# Side-chain replacements in an antibody Fv against a Rhizobium protein

The target was a protein annotated as signal recognition particle from an unclassified Rhizobium, possibly a single domain of it. The site was almost entirely helical, with a run of lysines and an arginine alongside glutamines and exposed hydrophobic side chains.

Target: MKSIIWAMALAAFFPCSSYAEDSMIVTTQLGALLAAEDACSMSYDKDAIQRYIEKKVAADDLNFASMLPLMVKGQQVQIEQMSDSSKSAFCIQQRRAAKKLGFVQ

Starting Fv: VH: EVQLVQSGAEVKKPGSSVKVSCKASGYTFTENDIHWVRQAPGQGLEWIGYIDPEDGETKYAQKFQGRVTLTSDKSTSTAYMELSSLRSEDTAVYYCARLNHLINSVDVWGQGTTVTVSS VL: DIQMTQSPSSLSASVGDRVTITCRASEHVFYFLSWYQQKPGKVPKLLIYNANNLYEGVPSRFSGSGSGTDFTLTISSLQPEDVATYYCQHLNEDFLTFGQGTRLEIK

All structures and binding outcomes here came from computation, and none was measured. Antibody residues are marked HC (heavy chain) or LC (light chain), and unmarked residues belong to the target. Numbering is sequential along each chain. Each step was made on, and compared with, the best design so far, called the template.

## Step 1

The replacements were HC H101Q, HC L102A and LC N52I. In CDR-H3, HC His101 had rested against Lys100 and Leu101, and HC Leu102 against Val26, Gln29 and Leu30. LC Asn52 had no consistent contact.

Predicted affinity decreased sharply, and the starting design remained the template. No reliable complex emerged. Trimming leucine to alanine plausibly removed hydrophobic contact, though the three changes were not separated.

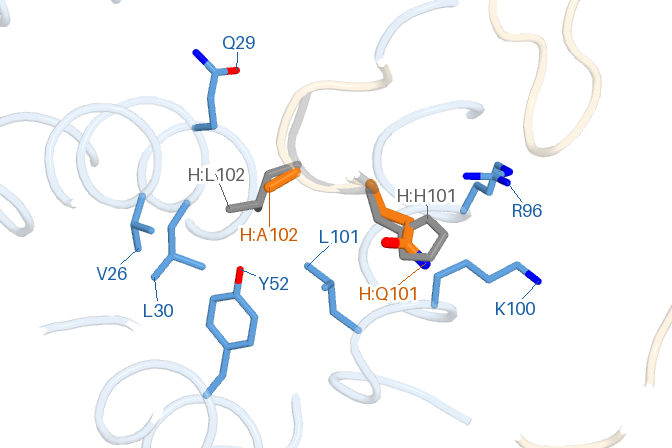
HC L102A and H101Q laid onto the earlier pose near Val26, Leu30 and Lys100, with old side chains gray, new ones orange and target residues blue. These views use one predicted model apiece and draw its polar contacts as dashes; the description keeps to bonds found in a majority of the models.

## Step 2

This step combined HC N32Y, LC L91I and LC N92T. HC Asn32 had no regular partner, while in CDR-L3, LC Leu91 hydrogen-bonded to Gln93 through the backbone and LC Asn92 grazed it.

Predicted affinity increased, and all three were carried forward. HC Tyr32 formed a hydrogen bond with Lys56, LC Ile91 lay against Gln93, and LC Thr92 brushed Ile92 and Gln93. Tyrosine's longer reach and a better-fitting isoleucine may both have helped, despite the loss of HC Glu31's salt bridge to Lys56.

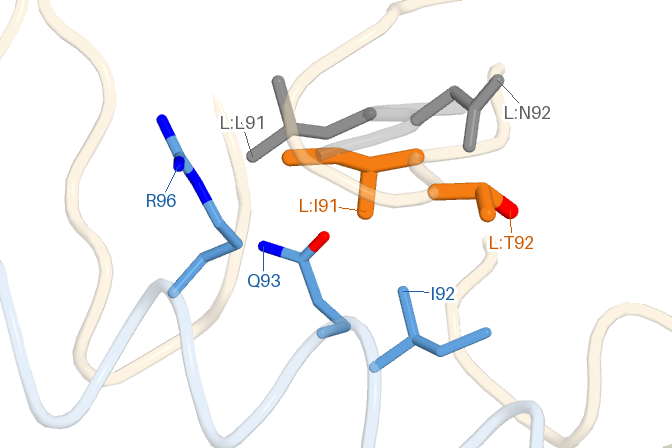
LC L91I and N92T beside Ile92, Gln93 and Arg96.

## Step 3

CDR-L1 received LC Y31D and LC F32Y. LC Tyr31 had only skimmed Ala32, Gln75 and Phe90, whereas LC Phe32 sat against Phe90, Gln93 and Gln94.

The pair increased predicted affinity and joined the template. LC Tyr32 kept the same partners, LC Asp31 had no lasting contact, and HC Glu31 regained its bridge to Lys56. The local contacts offered no clear explanation for the gain.

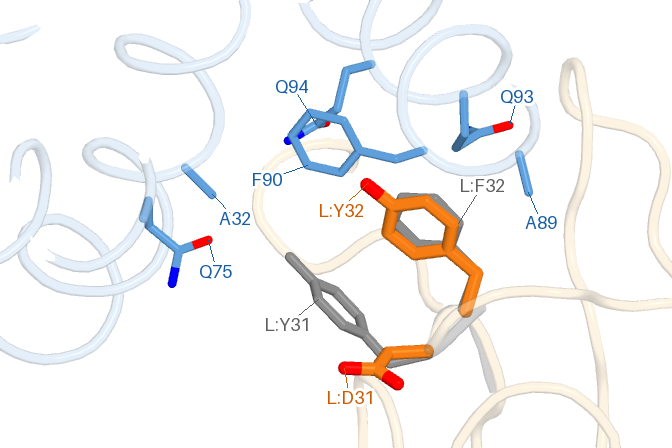
LC F32Y and Y31D near Phe90, Gln93 and Gln94.

## Step 4

HC D33W, HC E57I and LC E93Q each replaced an acid. HC Asp33 had formed a salt bridge with Lys100, and HC Glu57 with Arg96 and Lys99. LC Glu93 had touched Ile92 and Arg96, with a backbone hydrogen bond to Gln93.

A large decrease in predicted affinity followed, leaving the template unchanged. The antibody could not be placed with confidence. Removing three negative charges opposite a basic helix was a likely cause, perhaps compounded by tryptophan's bulk.

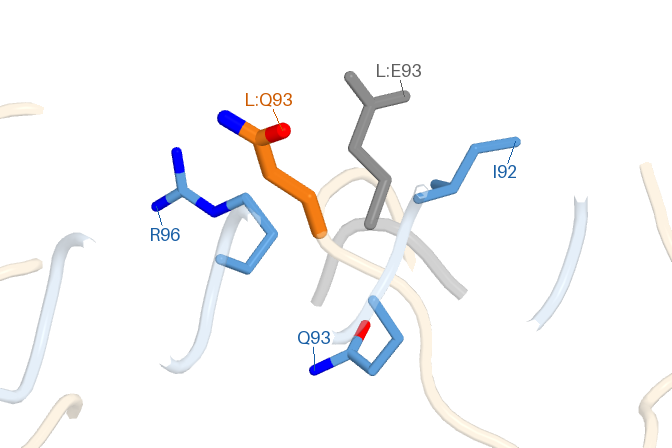
LC E93Q laid onto the earlier pose beside Ile92, Gln93 and Arg96.

## Step 5

Next came HC H101N, HC S105G and LC Y32F. HC His101 had lain against Arg96, Ala97 and Lys100, and LC Tyr32 against Phe90, Gln93 and Gln94. HC Ser105 had no stable contact.

Predicted affinity decreased greatly, and the set was dropped. There was no dependable binding geometry to inspect. Asparagine may have covered less surface than the histidine ring, or glycine may have loosened CDR-H3.

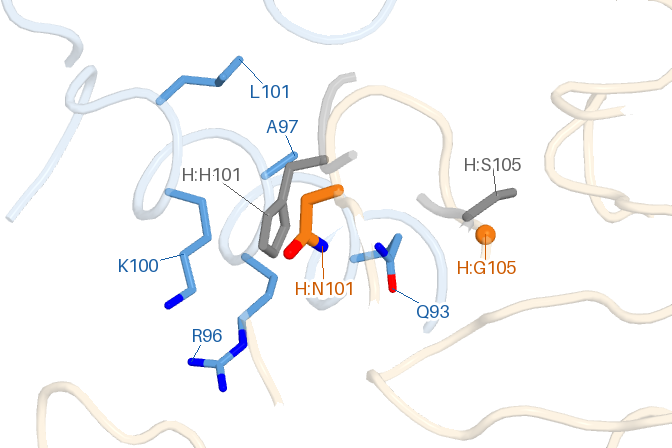
HC H101N and S105G near Arg96, Ala97 and Lys100.

## Step 6

This step made HC L102T, LC F30L and LC N50I. HC Leu102 had contacted Val26, Gln29 and Leu30, LC Phe30 had covered Met82 and Phe90, and LC Asn50 had hydrogen-bonded to Gln29.

The result was a steep decrease in predicted affinity, so the template stood. The antibody moved on the target, with HC Thr102 meeting Ile25 and Gln29 but neither Val26 nor Leu30. LC Leu30 kept its partners and added Gln78, while LC Ile50 only grazed Thr28. Lost hydrophobic contact and the missing hydrogen bond probably both counted.

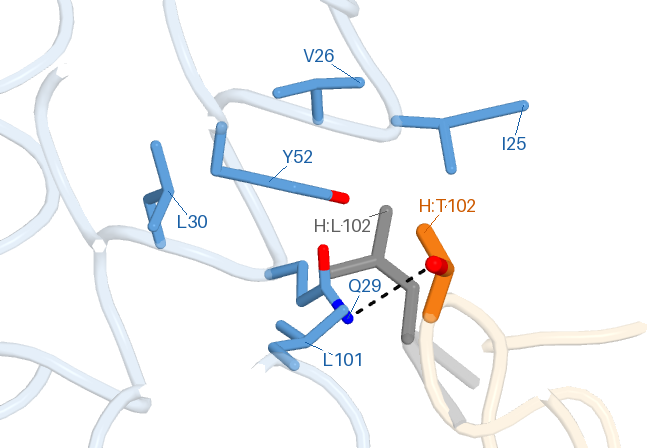
HC L102T among Ile25, Val26, Gln29 and Leu30.

## Step 7

LC Y32F was made alone, removing the hydroxyl from the ring that lay against Phe90, Gln93 and Gln94.

Predicted affinity increased, and this became the template. The ring kept its partners, and HC Asn104 gained a hydrogen bond to Gln94, which the hydroxyl may have hindered. In hindsight, this pointed to LC Y31D as the useful change in step 3, and to the HC replacements as the trouble in step 5.

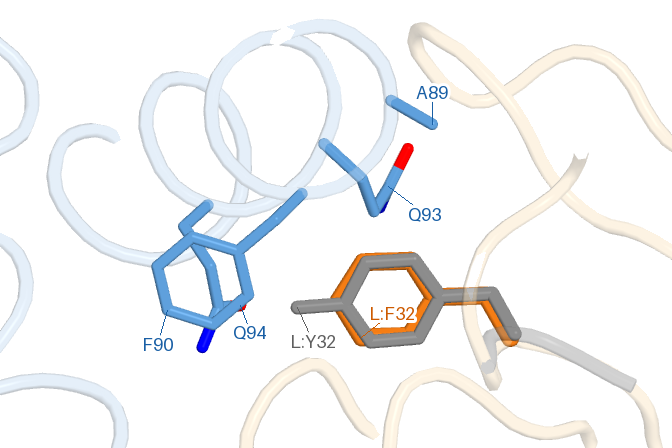
LC Y32F beside Ala89, Phe90, Gln93 and Gln94.

## Step 8

HC E31I was paired with LC I91V. HC Glu31 had made a salt bridge with Lys55, and LC Ile91 had rested on Gln93.

Predicted affinity showed a large decrease, and neither was kept. The complex could not be modelled reliably. Isoleucine cannot pair with a lysine's charge and valine offers less surface, so either might have been responsible.

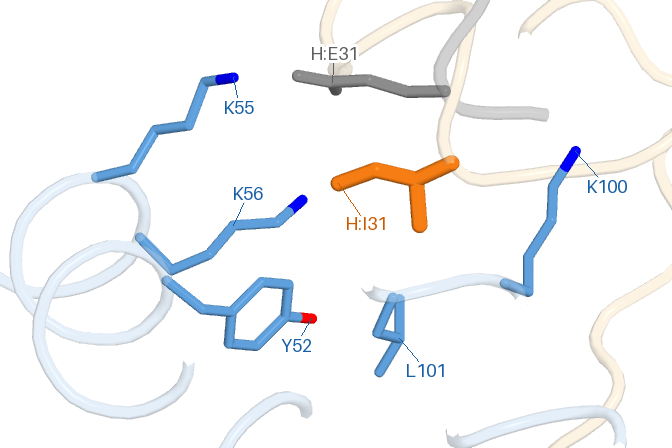
HC E31I near Tyr52, Lys55 and Lys56.

## Step 9

LC E93Q was tried by itself. The glutamate had touched Ile92 and Arg96 and made a backbone hydrogen bond with Gln93.

Predicted affinity decreased, though less severely than in step 4, and the glutamate stayed. LC Gln93 preserved the Ile92 contact and the hydrogen bond but lost Arg96. Because the two side chains are similar in shape, the negative charge probably mattered, even without a salt bridge.

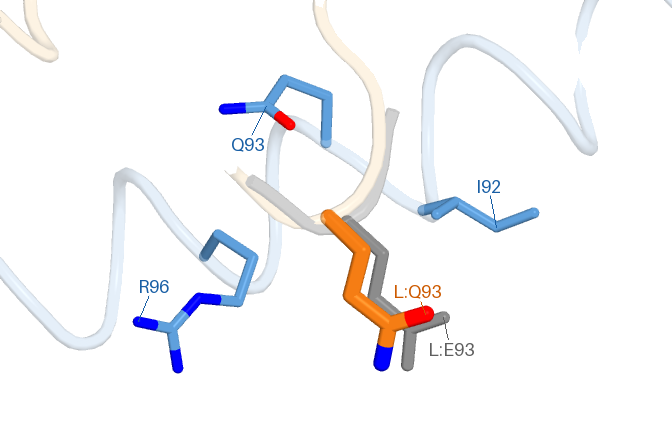
LC E93Q next to Ile92, Gln93 and Arg96.

## Step 10

The single replacement HC L102S changed the leucine that nestled among Ile25, Val26, Gln29 and Leu30.

It brought a large decrease in predicted affinity and was discarded. HC Ser102 made only glancing contact with Gln29 and Tyr52, and new salt bridges to Arg96 and Lys99 elsewhere did not compensate. A small polar side chain apparently could not fill this hydrophobic patch, consistent with steps 1 and 6.

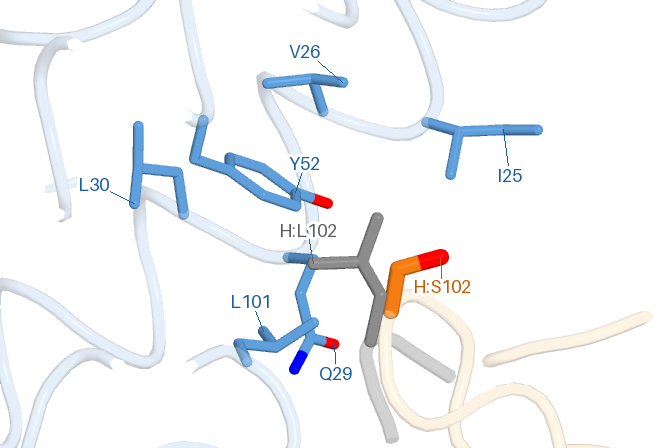
HC L102S facing Ile25, Val26, Gln29, Leu30 and Tyr52.

## Step 11

HC L102M, HC I103V and LC F30V were introduced together. HC Leu102 had occupied the patch around Val26 and Leu30, HC Ile103 had brushed Ile25 and Gln29, and LC Phe30 had covered Met82 and Phe90.

Predicted affinity decreased substantially, and the template was retained. HC Met102 reached Tyr52 and Leu101 but gave up Ile25 and Leu30, while HC Val103 kept the same light contacts. LC Val30 touched Ser86, Ala89 and Phe90 but lost Met82. All three remained hydrophobic, suggesting that shape mattered too.

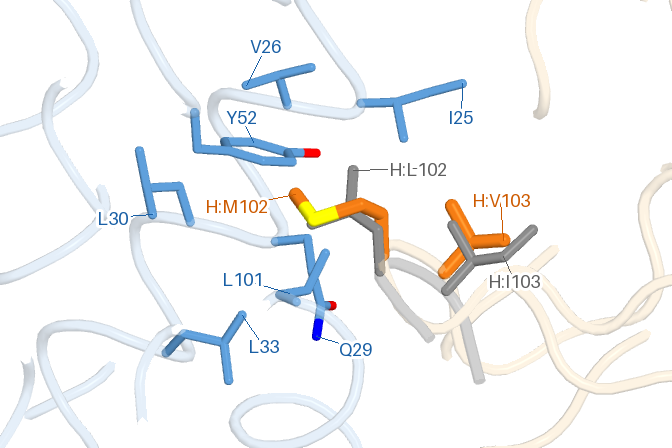
HC L102M and I103V near Val26, Gln29, Tyr52 and Leu101.

## Step 12

This step joined LC N53D with LC E93G. LC Asn53 had just reached Gln29, and LC Glu93 had engaged Ile92, Gln93 and Arg96.

Predicted affinity decreased by a wide margin, and both were set aside. LC Asp53 held no regular contact, and LC Gly93 merely skirted Ala89, Ile92 and Gln93. Glycine removed both charge and surface, which could explain a larger loss than in step 9, although LC Asp53 may have contributed.

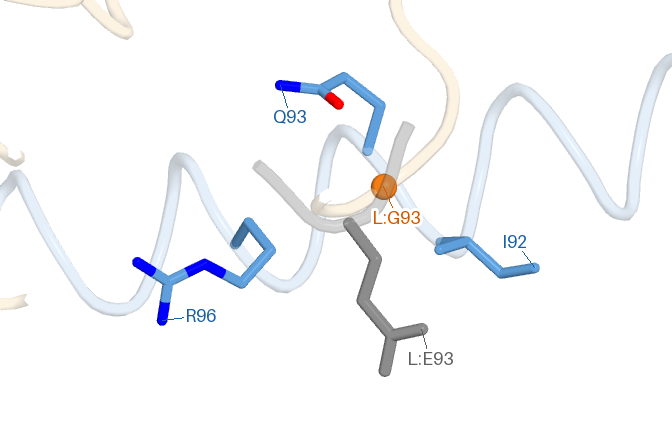
LC E93G beside Ile92, Gln93 and Arg96.

## Step 13

The replacements were LC F32L, LC E56H and LC E93V. LC Phe32 had lain against Phe90, Gln93 and Gln94, and LC Glu93 against Ile92 and Arg96. LC Glu56 had touched Glu21, close to the like charges of that residue and Asp22.

Predicted affinity decreased heavily, leaving the template as it was. No trustworthy arrangement was found. Any relief of charge repulsion was presumably outweighed by losing the aromatic ring, the acid near Arg96, or both.

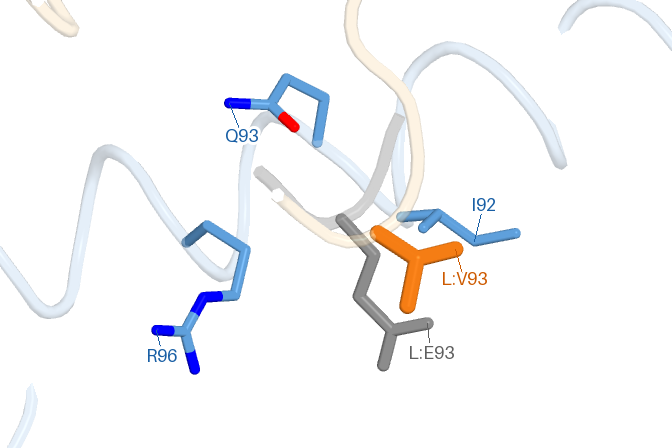
LC E93V laid onto the earlier pose near Ile92, Gln93 and Arg96.

## Step 14

HC N104Y accompanied LC F30L. HC Asn104 had hydrogen-bonded to Gln93 and Gln94, and LC Phe30 had rested on Met82 and Phe90.

A large decrease in predicted affinity ruled the pair out. HC Tyr104 touched Gln93 and Ala97 and kept the bond to Gln94, but lost the bond to Gln93. LC Leu30 retained both partners, while LC Phe32 lost Gln94. Tyrosine may have crowded a space suited to a small amide, though the leucine's effect was not isolated.

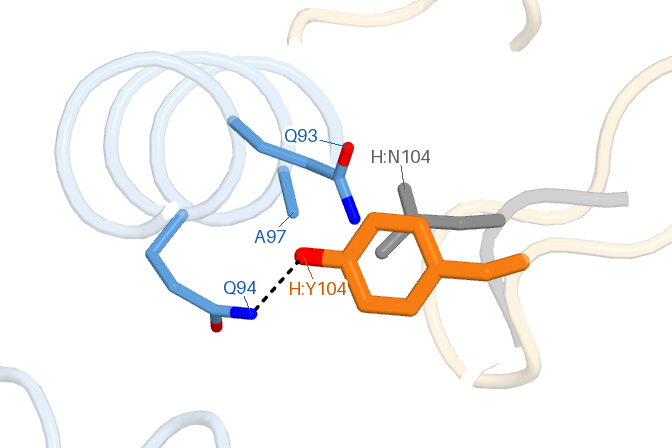
HC N104Y near Gln93, Gln94 and Ala97.

## Step 15

LC Y49K altered a framework tyrosine that lay against Gln29.

Predicted affinity decreased sharply, so the tyrosine stayed. LC Lys49 touched Ile25 instead, while HC Leu102 lost Leu30 and HC Asn104 lost its bond to Gln94. The ring may have supported CDR-H3 in a way that a flexible, charged chain could not.

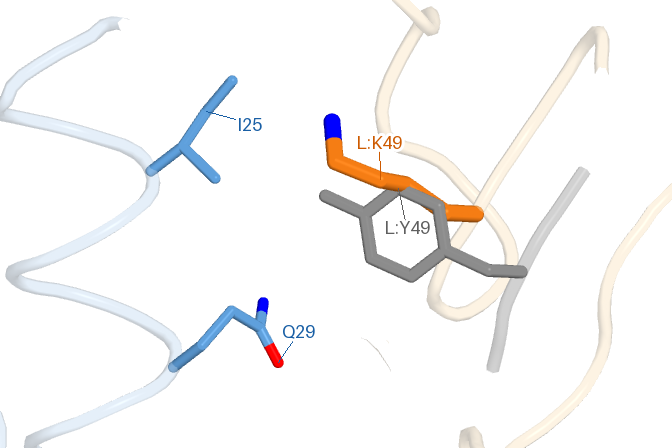
LC Y49K beside Ile25 and Gln29.

## Step 16

LC I91L restored the starting residue where isoleucine had been resting on Gln93.

The decrease in predicted affinity was large, and isoleucine was retained. LC Leu91 made a backbone hydrogen bond with Gln93 and touched Arg96, but HC Thr30 lost its backbone bond to Lys100 and HC Tyr50 its bond to Arg96. Side-chain branching seemed to influence how both chains sat, suggesting that LC L91I had contributed in step 2.

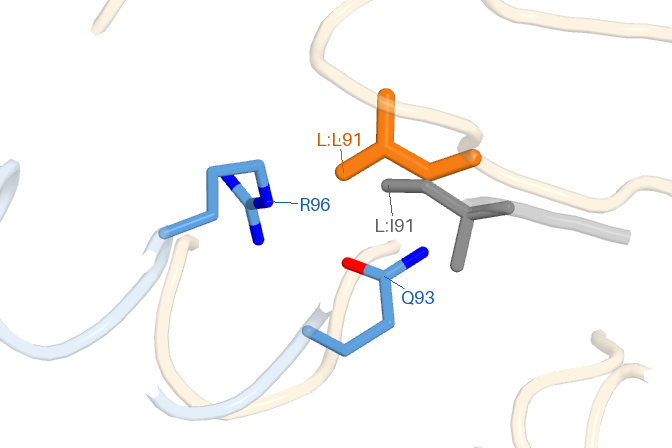
LC I91L next to Gln93 and Arg96.

## Step 17

This step combined HC Y32D, LC D31P and LC I91L. HC Tyr32 had hydrogen-bonded to Lys56, LC Asp31 had no consistent partner, and LC Ile91 had contacted Gln93.

Predicted affinity decreased greatly, and the template held. The antibody settled differently, with HC Asp32 grazing Lys100, LC Pro31 touching Gln78 and LC Leu91 lying on Gln93. HC Leu102 lost Val26 and Gln29, and HC Glu31 lost Lys55. Since LC I91L alone had been costly, the other two could not be judged.

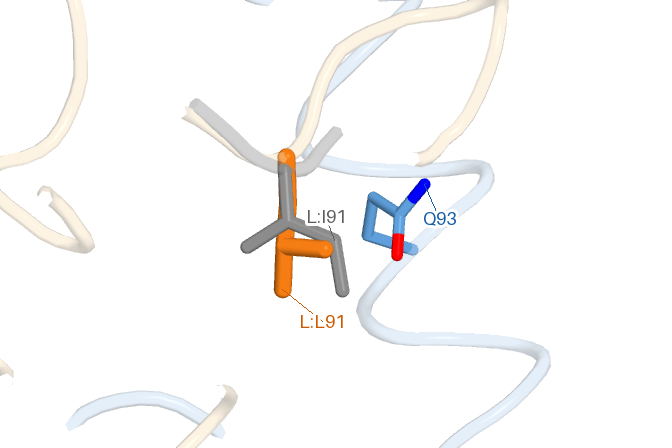
LC I91L beside Gln93, with the old binder laid onto the new pose.

## The resulting design

The best design came from step 7 and differed from the start by HC N32Y and LC Y31D, L91I and N92T. Its predicted affinity was far higher, and its interface was modelled with confidence.

Final Fv: VH: EVQLVQSGAEVKKPGSSVKVSCKASGYTFTEYDIHWVRQAPGQGLEWIGYIDPEDGETKYAQKFQGRVTLTSDKSTSTAYMELSSLRSEDTAVYYCARLNHLINSVDVWGQGTTVTVSS VL: DIQMTQSPSSLSASVGDRVTITCRASEHVFDFLSWYQQKPGKVPKLLIYNANNLYEGVPSRFSGSGSGTDFTLTISSLQPEDVATYYCQHITEDFLTFGQGTRLEIK

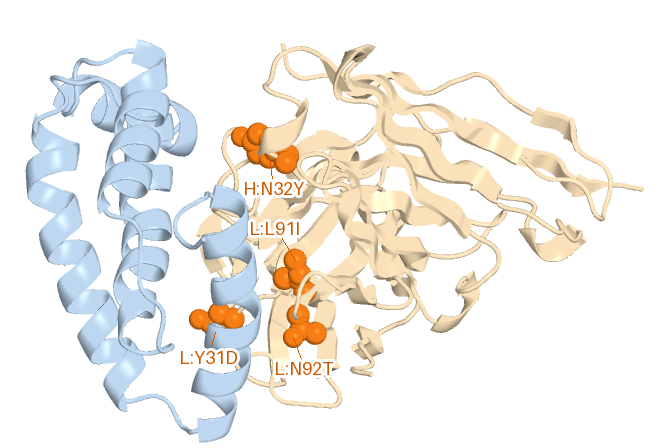
The whole final complex, with the target pale blue, the binder pale orange and side chains that differ from the start as orange spheres.

## What the target wants

The predictions favored leucine at HC 102, against Ile25, Val26, Gln29 and Leu30, and isoleucine at LC 91, against Gln93. They also favored phenylalanine at LC 32 beside Phe90, tyrosine at LC 49 beside Gln29, and glutamate at LC 93 near Arg96. Single replacements supported each of these.

Evidence from combined replacements suggested keeping acids at HC 31, 33 and 57, facing Lys55, Lys100 and Arg96. HC Asp52 and LC Asp94 completed that charge pairing but were never varied. Similarly indirect evidence favored hydrogen bonding from HC Tyr32 to Lys56, HC Asn104 to Gln93 and Gln94, and LC Asn50 to Gln29. It also supported the rings of HC His101 and LC Phe30, and aspartate over tyrosine at LC 31.

The predictions argued against shrinking the hydrophobic contacts, neutralizing acids that face the basic residues, or assuming that similar side chains are interchangeable. Extra salt bridges to Arg96 appeared in several designs with much lower predicted affinity, so they were no substitute for a close fit across the site.